# Reshaping a minibinder against a putative oxidoreductase

Let's begin with a tyrosine, the only one in our target, sitting on a helix one turn from a lysine. The target is a putative oxidoreductase from Pseudomonadota, possibly just one domain of it, and its partner is a 68-residue minibinder.

Here is the target: MQETKTGGAVVNISSTSAVSGDGPAHYCASKAALMGLTRGMAKELAPQGIRVNTLVPGPTNTPMMQGIPQEWADAIIKGVPMGRMAEPDDIAKVAVFLASDDSGFVTGQNVAVNGGSAFL

And here is the starting binder: SFLIFSPDLKIIRDALKDEDDKEIVKAIKKELAKALGNPEQRKKFPRVFAAFEDDDDDVEVEVFPASQ

The predicted pose of the binder on its target:
């Protein structure tokens, strides 16, 4: 991040673990810390025109998730109202929106992308 | 995962290396490159900063002049 007056955008990647507590405690703590950091950075950097937001993905179809037992995958999908895991592209499109002028008044926020599997 | 230039954030960043983030970061880079390669879409990114890390674990976002 440059300390200039040119403006900018920061997109941090958290997890629903930060709010649900699902997962190892240190992972949950680390992902939750990003949310607090996002708020602090957003307030500090706003006078410079720099926005800072946290992207909070839900279950996403990655190689790690593709290797889990089918029963576990089915249970995860059952918890997603939209009826599937996200693809990496589903998450990426929101990240790019947060990076663009289209989200020019959005800063300091947790933006969940999870098919309805969790509400923040 | 995220990227910032700060000693305090290096500690948090190291603890947040996540295999799932790598695939998401790759998809973000691909989607951003697609948008920046289209002149009509590129106009929407005049204030995009690189949120980066040396090993490509985080989102990288570049600032572009508004007149381009």
């Amino acid at each position: 991040m440059q300390e200039t007056k040119t403006g900018g955008a920061v997109v941090n990647i958290s997890s629903t673990s930060a709010v649900s507590g699902d997962g190892p405690a240190h992972y949950c703590a680390s992902k939750a810390a990003l949310m607090g950091l996002t708020r602090g950075m957003a307030k500090e950097l706003a006078p410079q025109g720099i926005r800072v937001n946290t992207l909070v993905p839900g279950p996403t179809n990655t190689p790690m998730m593709q290797g889990i037992p089918q029963e576990w995958a089915d249970a995860i999908i059952k918890g997603v109202p939209m009826g599937r895991m996200a693809e990496p592209d589903d998450i990426a499109k929101v990240a790019v929106f947060l990076a663009s002028d289209d989200s020019g008044f959005v800063t300091g926020q947790n933006v969940a992308v999870n098919g309805g599997s969790a509400f923040l | 995962s995220f990227l910032i230039f700060s000693p305090d954030l290096k500690i948090i960043r190291d603890a947040l290396k996540d295999e799932d983030d790598k695939e998401i970061v790759k998809a973000i880079k691909k989607e951003l490159a697609k948008a920046l390669g289209n002149p009509e879409q590129r106009k929407k990114f005049p204030r995009v900063f690189a949120a980066f890390e040396d090993d490509d674990d985080d989102v990288e976002v570049e600032v572009f002049p508004a007149s381009q």

Every structure and binding outcome we discuss comes from a predictive model, not from measurement.

At the outset, the binder's first helix lies across the target, with D18 hydrogen bonding to that tyrosine, Y27, and D21 forming a salt bridge with the lysine, K31. Binder I24 and I28 supply nonpolar contacts. We compare each variant with the parent sequence, meaning the best design so far.

## A27L

The A27L variant's predicted affinity probably sinks below the parent's. Binder A27, in the first helix, rests against target P88, and with leucine the model cannot place the binder reliably. Perhaps there is room here for a methyl group and little more.

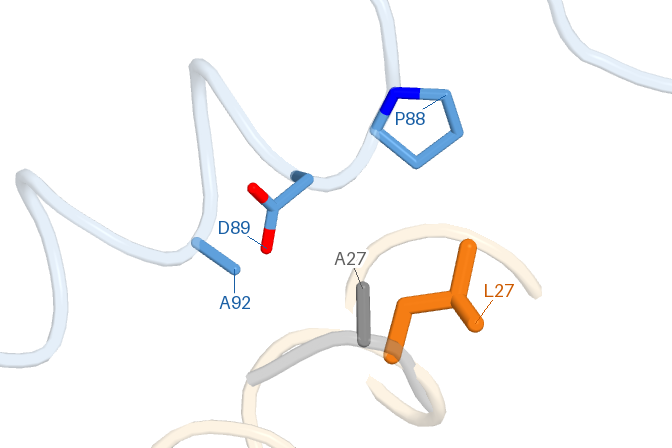
A27L beside target P88, D89 and A92, with the old side chain gray, the new one orange and target residues blue. In every panel, a dashed line is a polar contact in that particular model; a bond that most other predictions lack is treated as absent in the text.

## E23Y

For the E23Y variant, the modelled interface binds no differently. The pose shifts, but tyrosine lies against target T62 and P63 just as glutamate did. This helix position seems to need neither the charge nor the ring.

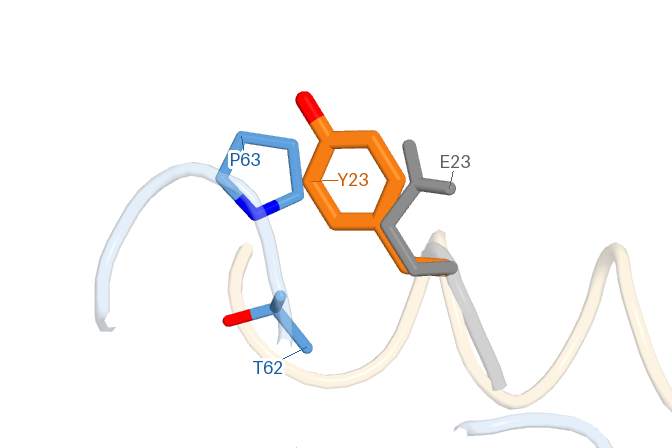
E23Y with target T62 and P63.

## D21M, I24Q and K44H

Versus the parent sequence, this triple mutation is predicted to bind worse. No dependable pose emerges. In the parent, binder D21 and K44 form salt bridges with target K31 and D102, while I24 nestles against target P57 and I91. Giving up those charges and putting an amide on a nonpolar patch could each hurt, and we cannot separate them.

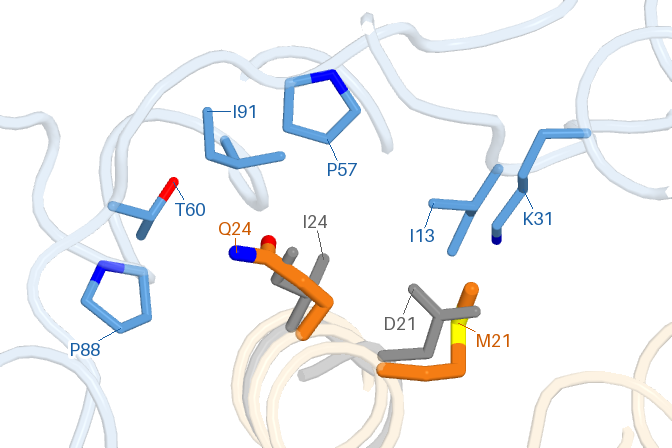
I24Q and D21M near target K31, P57, T60 and I91.

## L9K and I24E

This variant's computed affinity probably falls below the parent's, and its placement is uncertain. Both mutations put charges on the first helix where it made hydrophobic contacts: binder L9 with target L37, and I24 with target P57 and I91. Burying a charge is costly, which may explain the result.

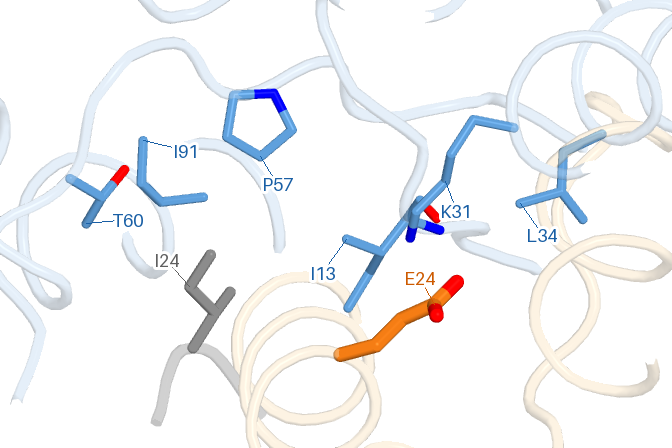
I24E laid onto the earlier design's pose, near target K31, P57 and I91.

## D55K

With D55K, we expect the interface to bind about as before. The pose moves, but neither aspartate nor lysine at this binder loop position holds a lasting target contact, so the charge reversal seems to go unnoticed.

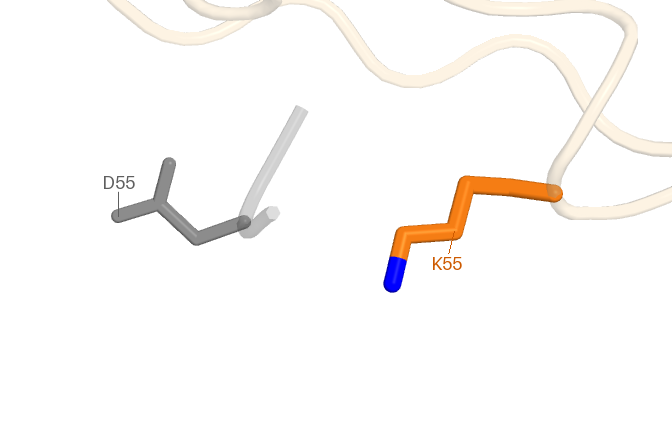
D55K with the old binder laid onto the new pose and no target residue close enough to draw.

## F5S, E31Q and L32V

Against the parent, these mutations together are predicted to bind worse. The model settles on no clear arrangement. Binder F5 had no stable target contact, E31 lay against target A92, K93 and V96, and L32 also met V96. Shrinking two hydrophobic residues might weaken the interface or the binder's own fold.

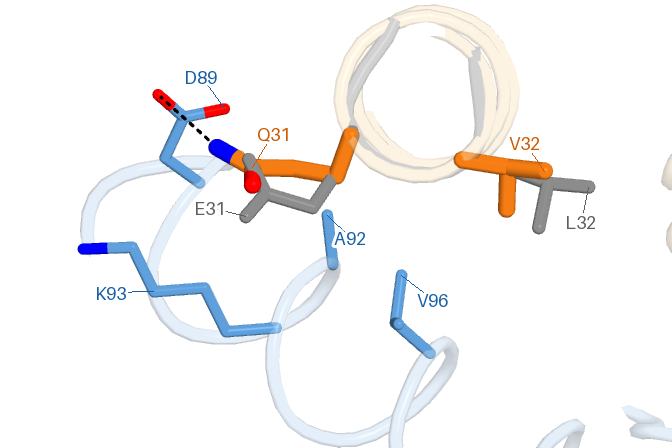
E31Q and L32V near target D89, A92, K93 and V96.

## D21E, E23L and F49W

The variant's affinity probably drops below the parent's in the model, which offers no trustworthy pose. D21E lengthens the partner of target K31, E23L puts a hydrocarbon beside target T62 and P63, and F49W enlarges a strand residue that only grazed target A9 and I50. The old contacts do not single out a cause.

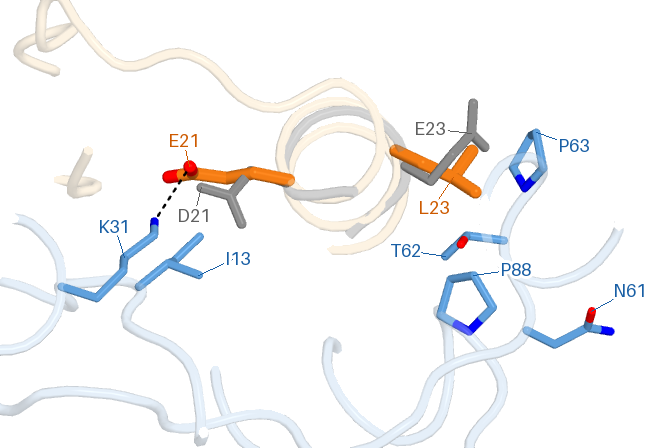
E23L and D21E near target K31, T62 and P63.

## D20S

For D20S, the predicted interface binds no differently. Aspartate on the binder helix hydrogen bonds to target T62, whereas serine bonds to target Y27. One polar contact appears to stand in for another.

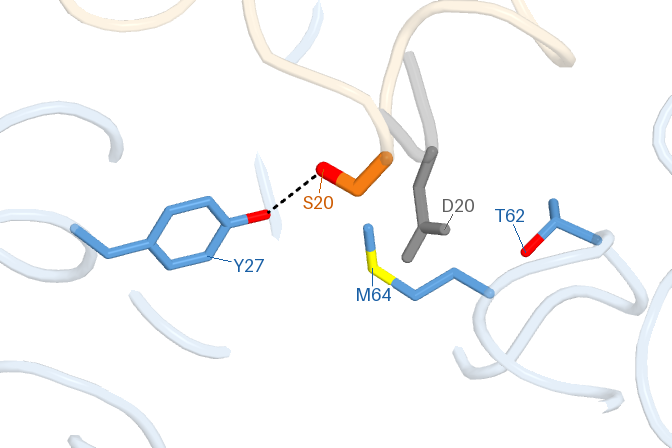
D20S with target Y27, T62 and M64.

## F49V

Versus the parent, F49V is expected to bind equally well. Phenylalanine only brushes the target in this pose, and valine makes no persistent contact, so there seems little to lose. Elsewhere, binder F5 comes to rest on target V11 and A99.

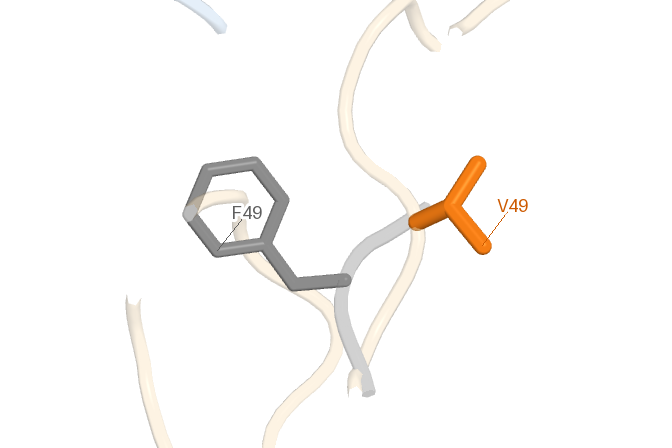
F49V with the old binder laid onto the new pose and no target residue within drawing range.

## A15Y, D20I and A27L

This variant's predicted affinity probably slips below the parent's, with no reliable pose. Along the first helix, A15Y adds bulk near target S30, D20I removes the hydrogen bond to target T62, and A27L enlarges the residue facing target P88. A27L is unfavorable alone, so it could be enough to explain this.

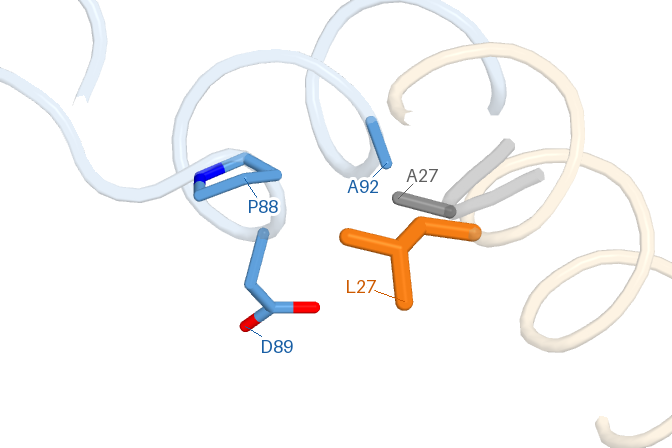
A27L near target P88, D89 and A92.

## E31Q

For E31Q, the computed interface binds much the same. Binder E31 sits near the like charge of target D89, and glutamine turns that into a hydrogen bond. But the pose shifts, its contacts with target K93 and V96 disappear, and binder F2 leaves target N12. Gains and losses may cancel.

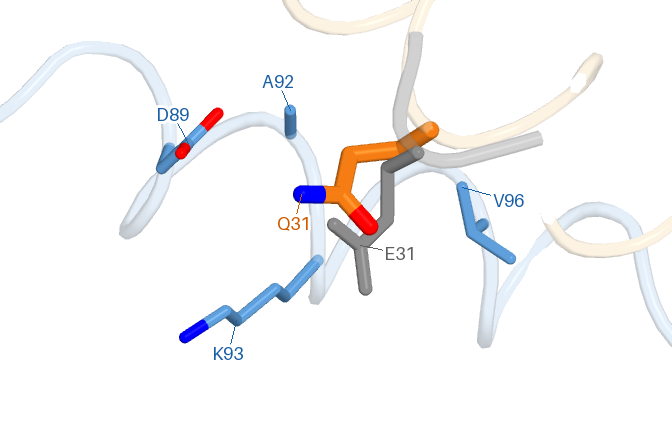
E31Q with target D89, A92, K93 and V96.

## L3I

Compared with the parent, L3I is predicted to bind equally well. Leucine in this binder loop skims target V10, and isoleucine skims V10 and V11. Such light contact probably cannot distinguish the isomers.

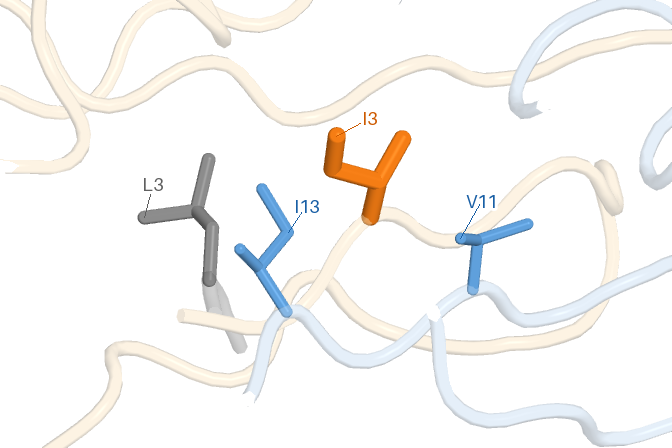
L3I near target V11 and I13, with the old binder laid onto the new pose.

## D20Q, P46G and E53M

This variant's predicted affinity probably rises above the parent's, and we carry all three mutations forward. Binder Q20 trades aspartate's bond to target T62 for hydrogen bonds to the backbone of target G58 and T60, a good use for a longer amide. G46 only grazes target G7 and D101, where proline leaned on D101. M53 gives the binder's first strand a hydrophobic contact with target L34, which glutamate lacked.

The pose also shifts: binder D14 meets target P24, binder A15 and L16 meet target M64, and binder F2 leaves target N12. We cannot credit any one mutation.

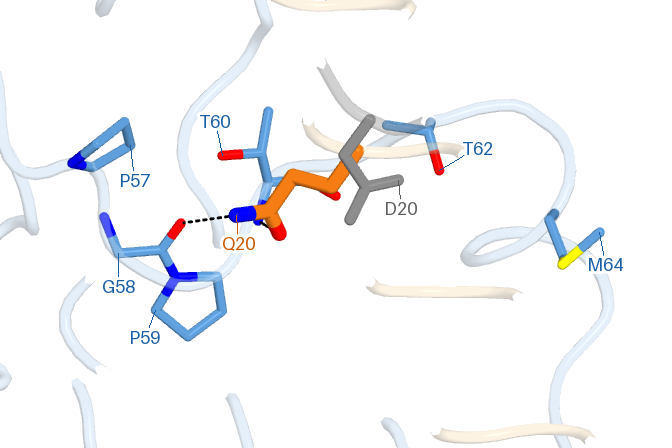
D20Q with target G58, P59, T60 and T62.

## F49T and D57Y

For this variant, the modelled interface binds worse. In our new parent, binder F49 pairs its backbone with target A9 and V11, strand to strand, and covers target V10. Threonine bonds only to A9. Position 57, on the binder's second strand, stays clear of the target either way. The pose shifts, and although binder D18 bonds to target Y27, the contacts with target P24 and M64 are lost.

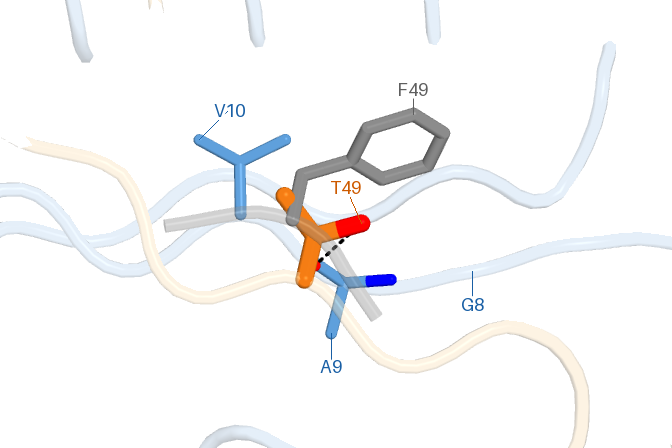
F49T with target G8, A9 and V10.

## D57Y

Versus the parent, D57Y alone is predicted to bind equally well. Neither side chain engages the target consistently, which points to F49T as the likely cause of the previous loss.

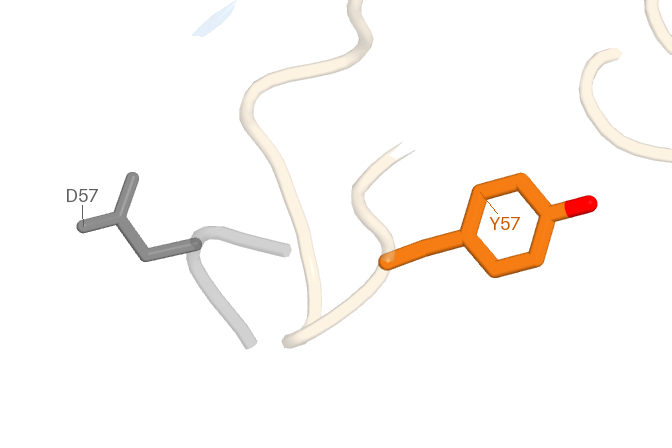
D57Y with the old binder laid onto the new pose and no target residue near enough to show.

## R47P and A50V

The variant's computed affinity probably climbs far above the parent's, and both mutations carry forward. Binder R47, just before the first strand, makes backbone hydrogen bonds with target G7 and A9, and proline keeps only the pairing with A9. Where A50 brushed target V11, valine sits against target I13, and binder A51 now meets target N12. Proline may stiffen the strand's entrance, and valine suits both a strand and a nonpolar neighbor, but their shares of the gain are unknown.

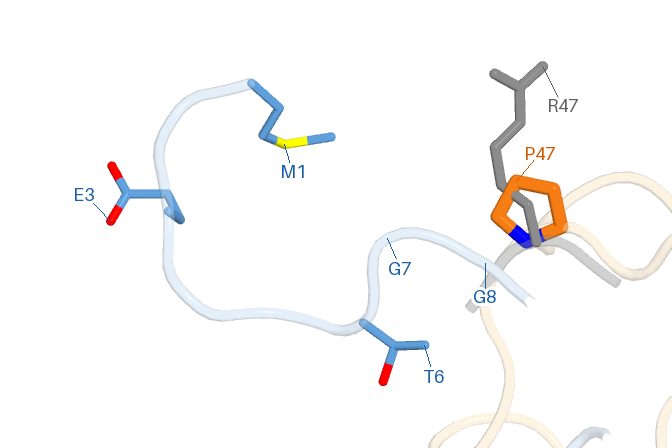
R47P near target T6, G7 and G8.

## A51G

For A51G, the predicted interface binds worse. Glycine keeps this binder position's backbone hydrogen bonds to target V11 and I13 but loses the methyl contact with target N12. Its flexibility may also make the strand costlier to hold in place.

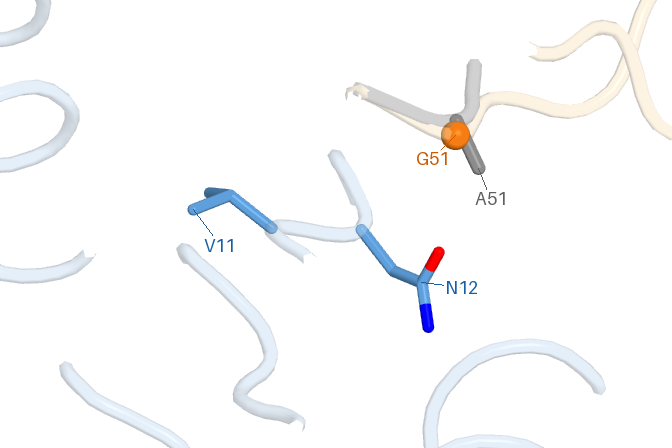
A51G with target V11 and N12.

## F49T

Versus the parent, F49T alone is predicted to bind far worse. The backbone pairing with target A9 and V11 disappears, and threonine merely grazes target A9 and V10. Binder K17 loses its bond to the backbone of target D22, and binder A51 leaves target N12. Recall that valine was tolerated here while the residue was hardly engaged. Once the strands pair, the ring on target V10 seems to help hold them together.

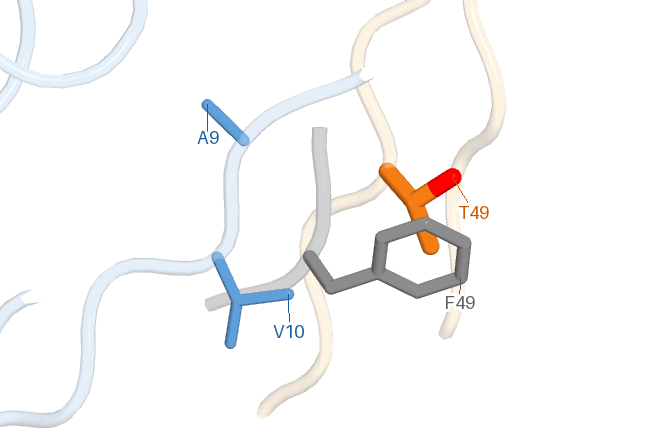
F49T with target A9 and V10.

## V59Y

The V59Y variant's predicted affinity probably rises above the parent's, and we keep it. Valine on the binder's second strand only just reaches target L34. Tyrosine lies against target L34 and L37 and hydrogen bonds to target N12, while binder D57 gains contact with target S30. A ring with a polar tip appears well matched to this mixed surface.

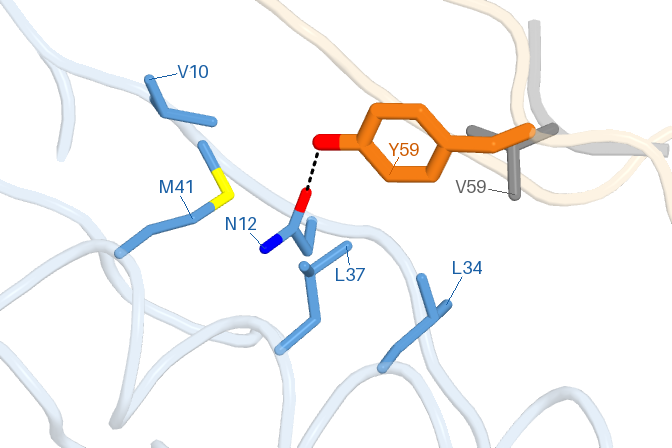
V59Y with target N12, L34 and L37.

## The resulting design

The best design overall carries D20Q, P46G, R47P, A50V, E53M and V59Y. It is predicted to bind far better than the start, with a confidently modelled interface.

Its sequence is: SFLIFSPDLKIIRDALKDEQDKEIVKAIKKELAKALGNPEQRKKFGPVFVAFMDDDDDYEVEVFPASQ

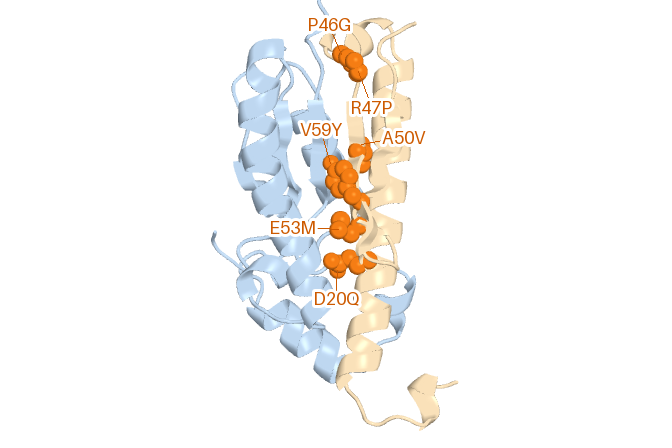
The final complex, with the target pale blue, the binder pale orange and side chains that differ from the start as orange spheres.

## What this target asks of a binder

The predictions favor a binder strand paired with target A9, V11 and I13. Along it, they favor phenylalanine at 49 over target V10 and alanine at 51 against target N12, in company with proline at 47 and valine at 50. Nearby, binder M53 and Y59 cover target L34, with the tyrosine also reaching target L37 and N12.

On the first helix, the favored design keeps binder I24 and I28 hydrophobic against target P57, I91, A92 and A95, and A27 small against target P88. Binder L9 and I12 meet target W72, and L16 meets target M64, M65 and I68. Polar residues complete the interface: binder Q20 bonds to the backbone of target G58 and T60, D21 engages target Y27 and K31, and, from the second helix, K44 pairs with target D102.

The predictions argue against leucine at binder position 27, threonine at 49 and glycine at 51. More tentatively, because those mutations came in groups, they discourage polar or charged side chains at 24.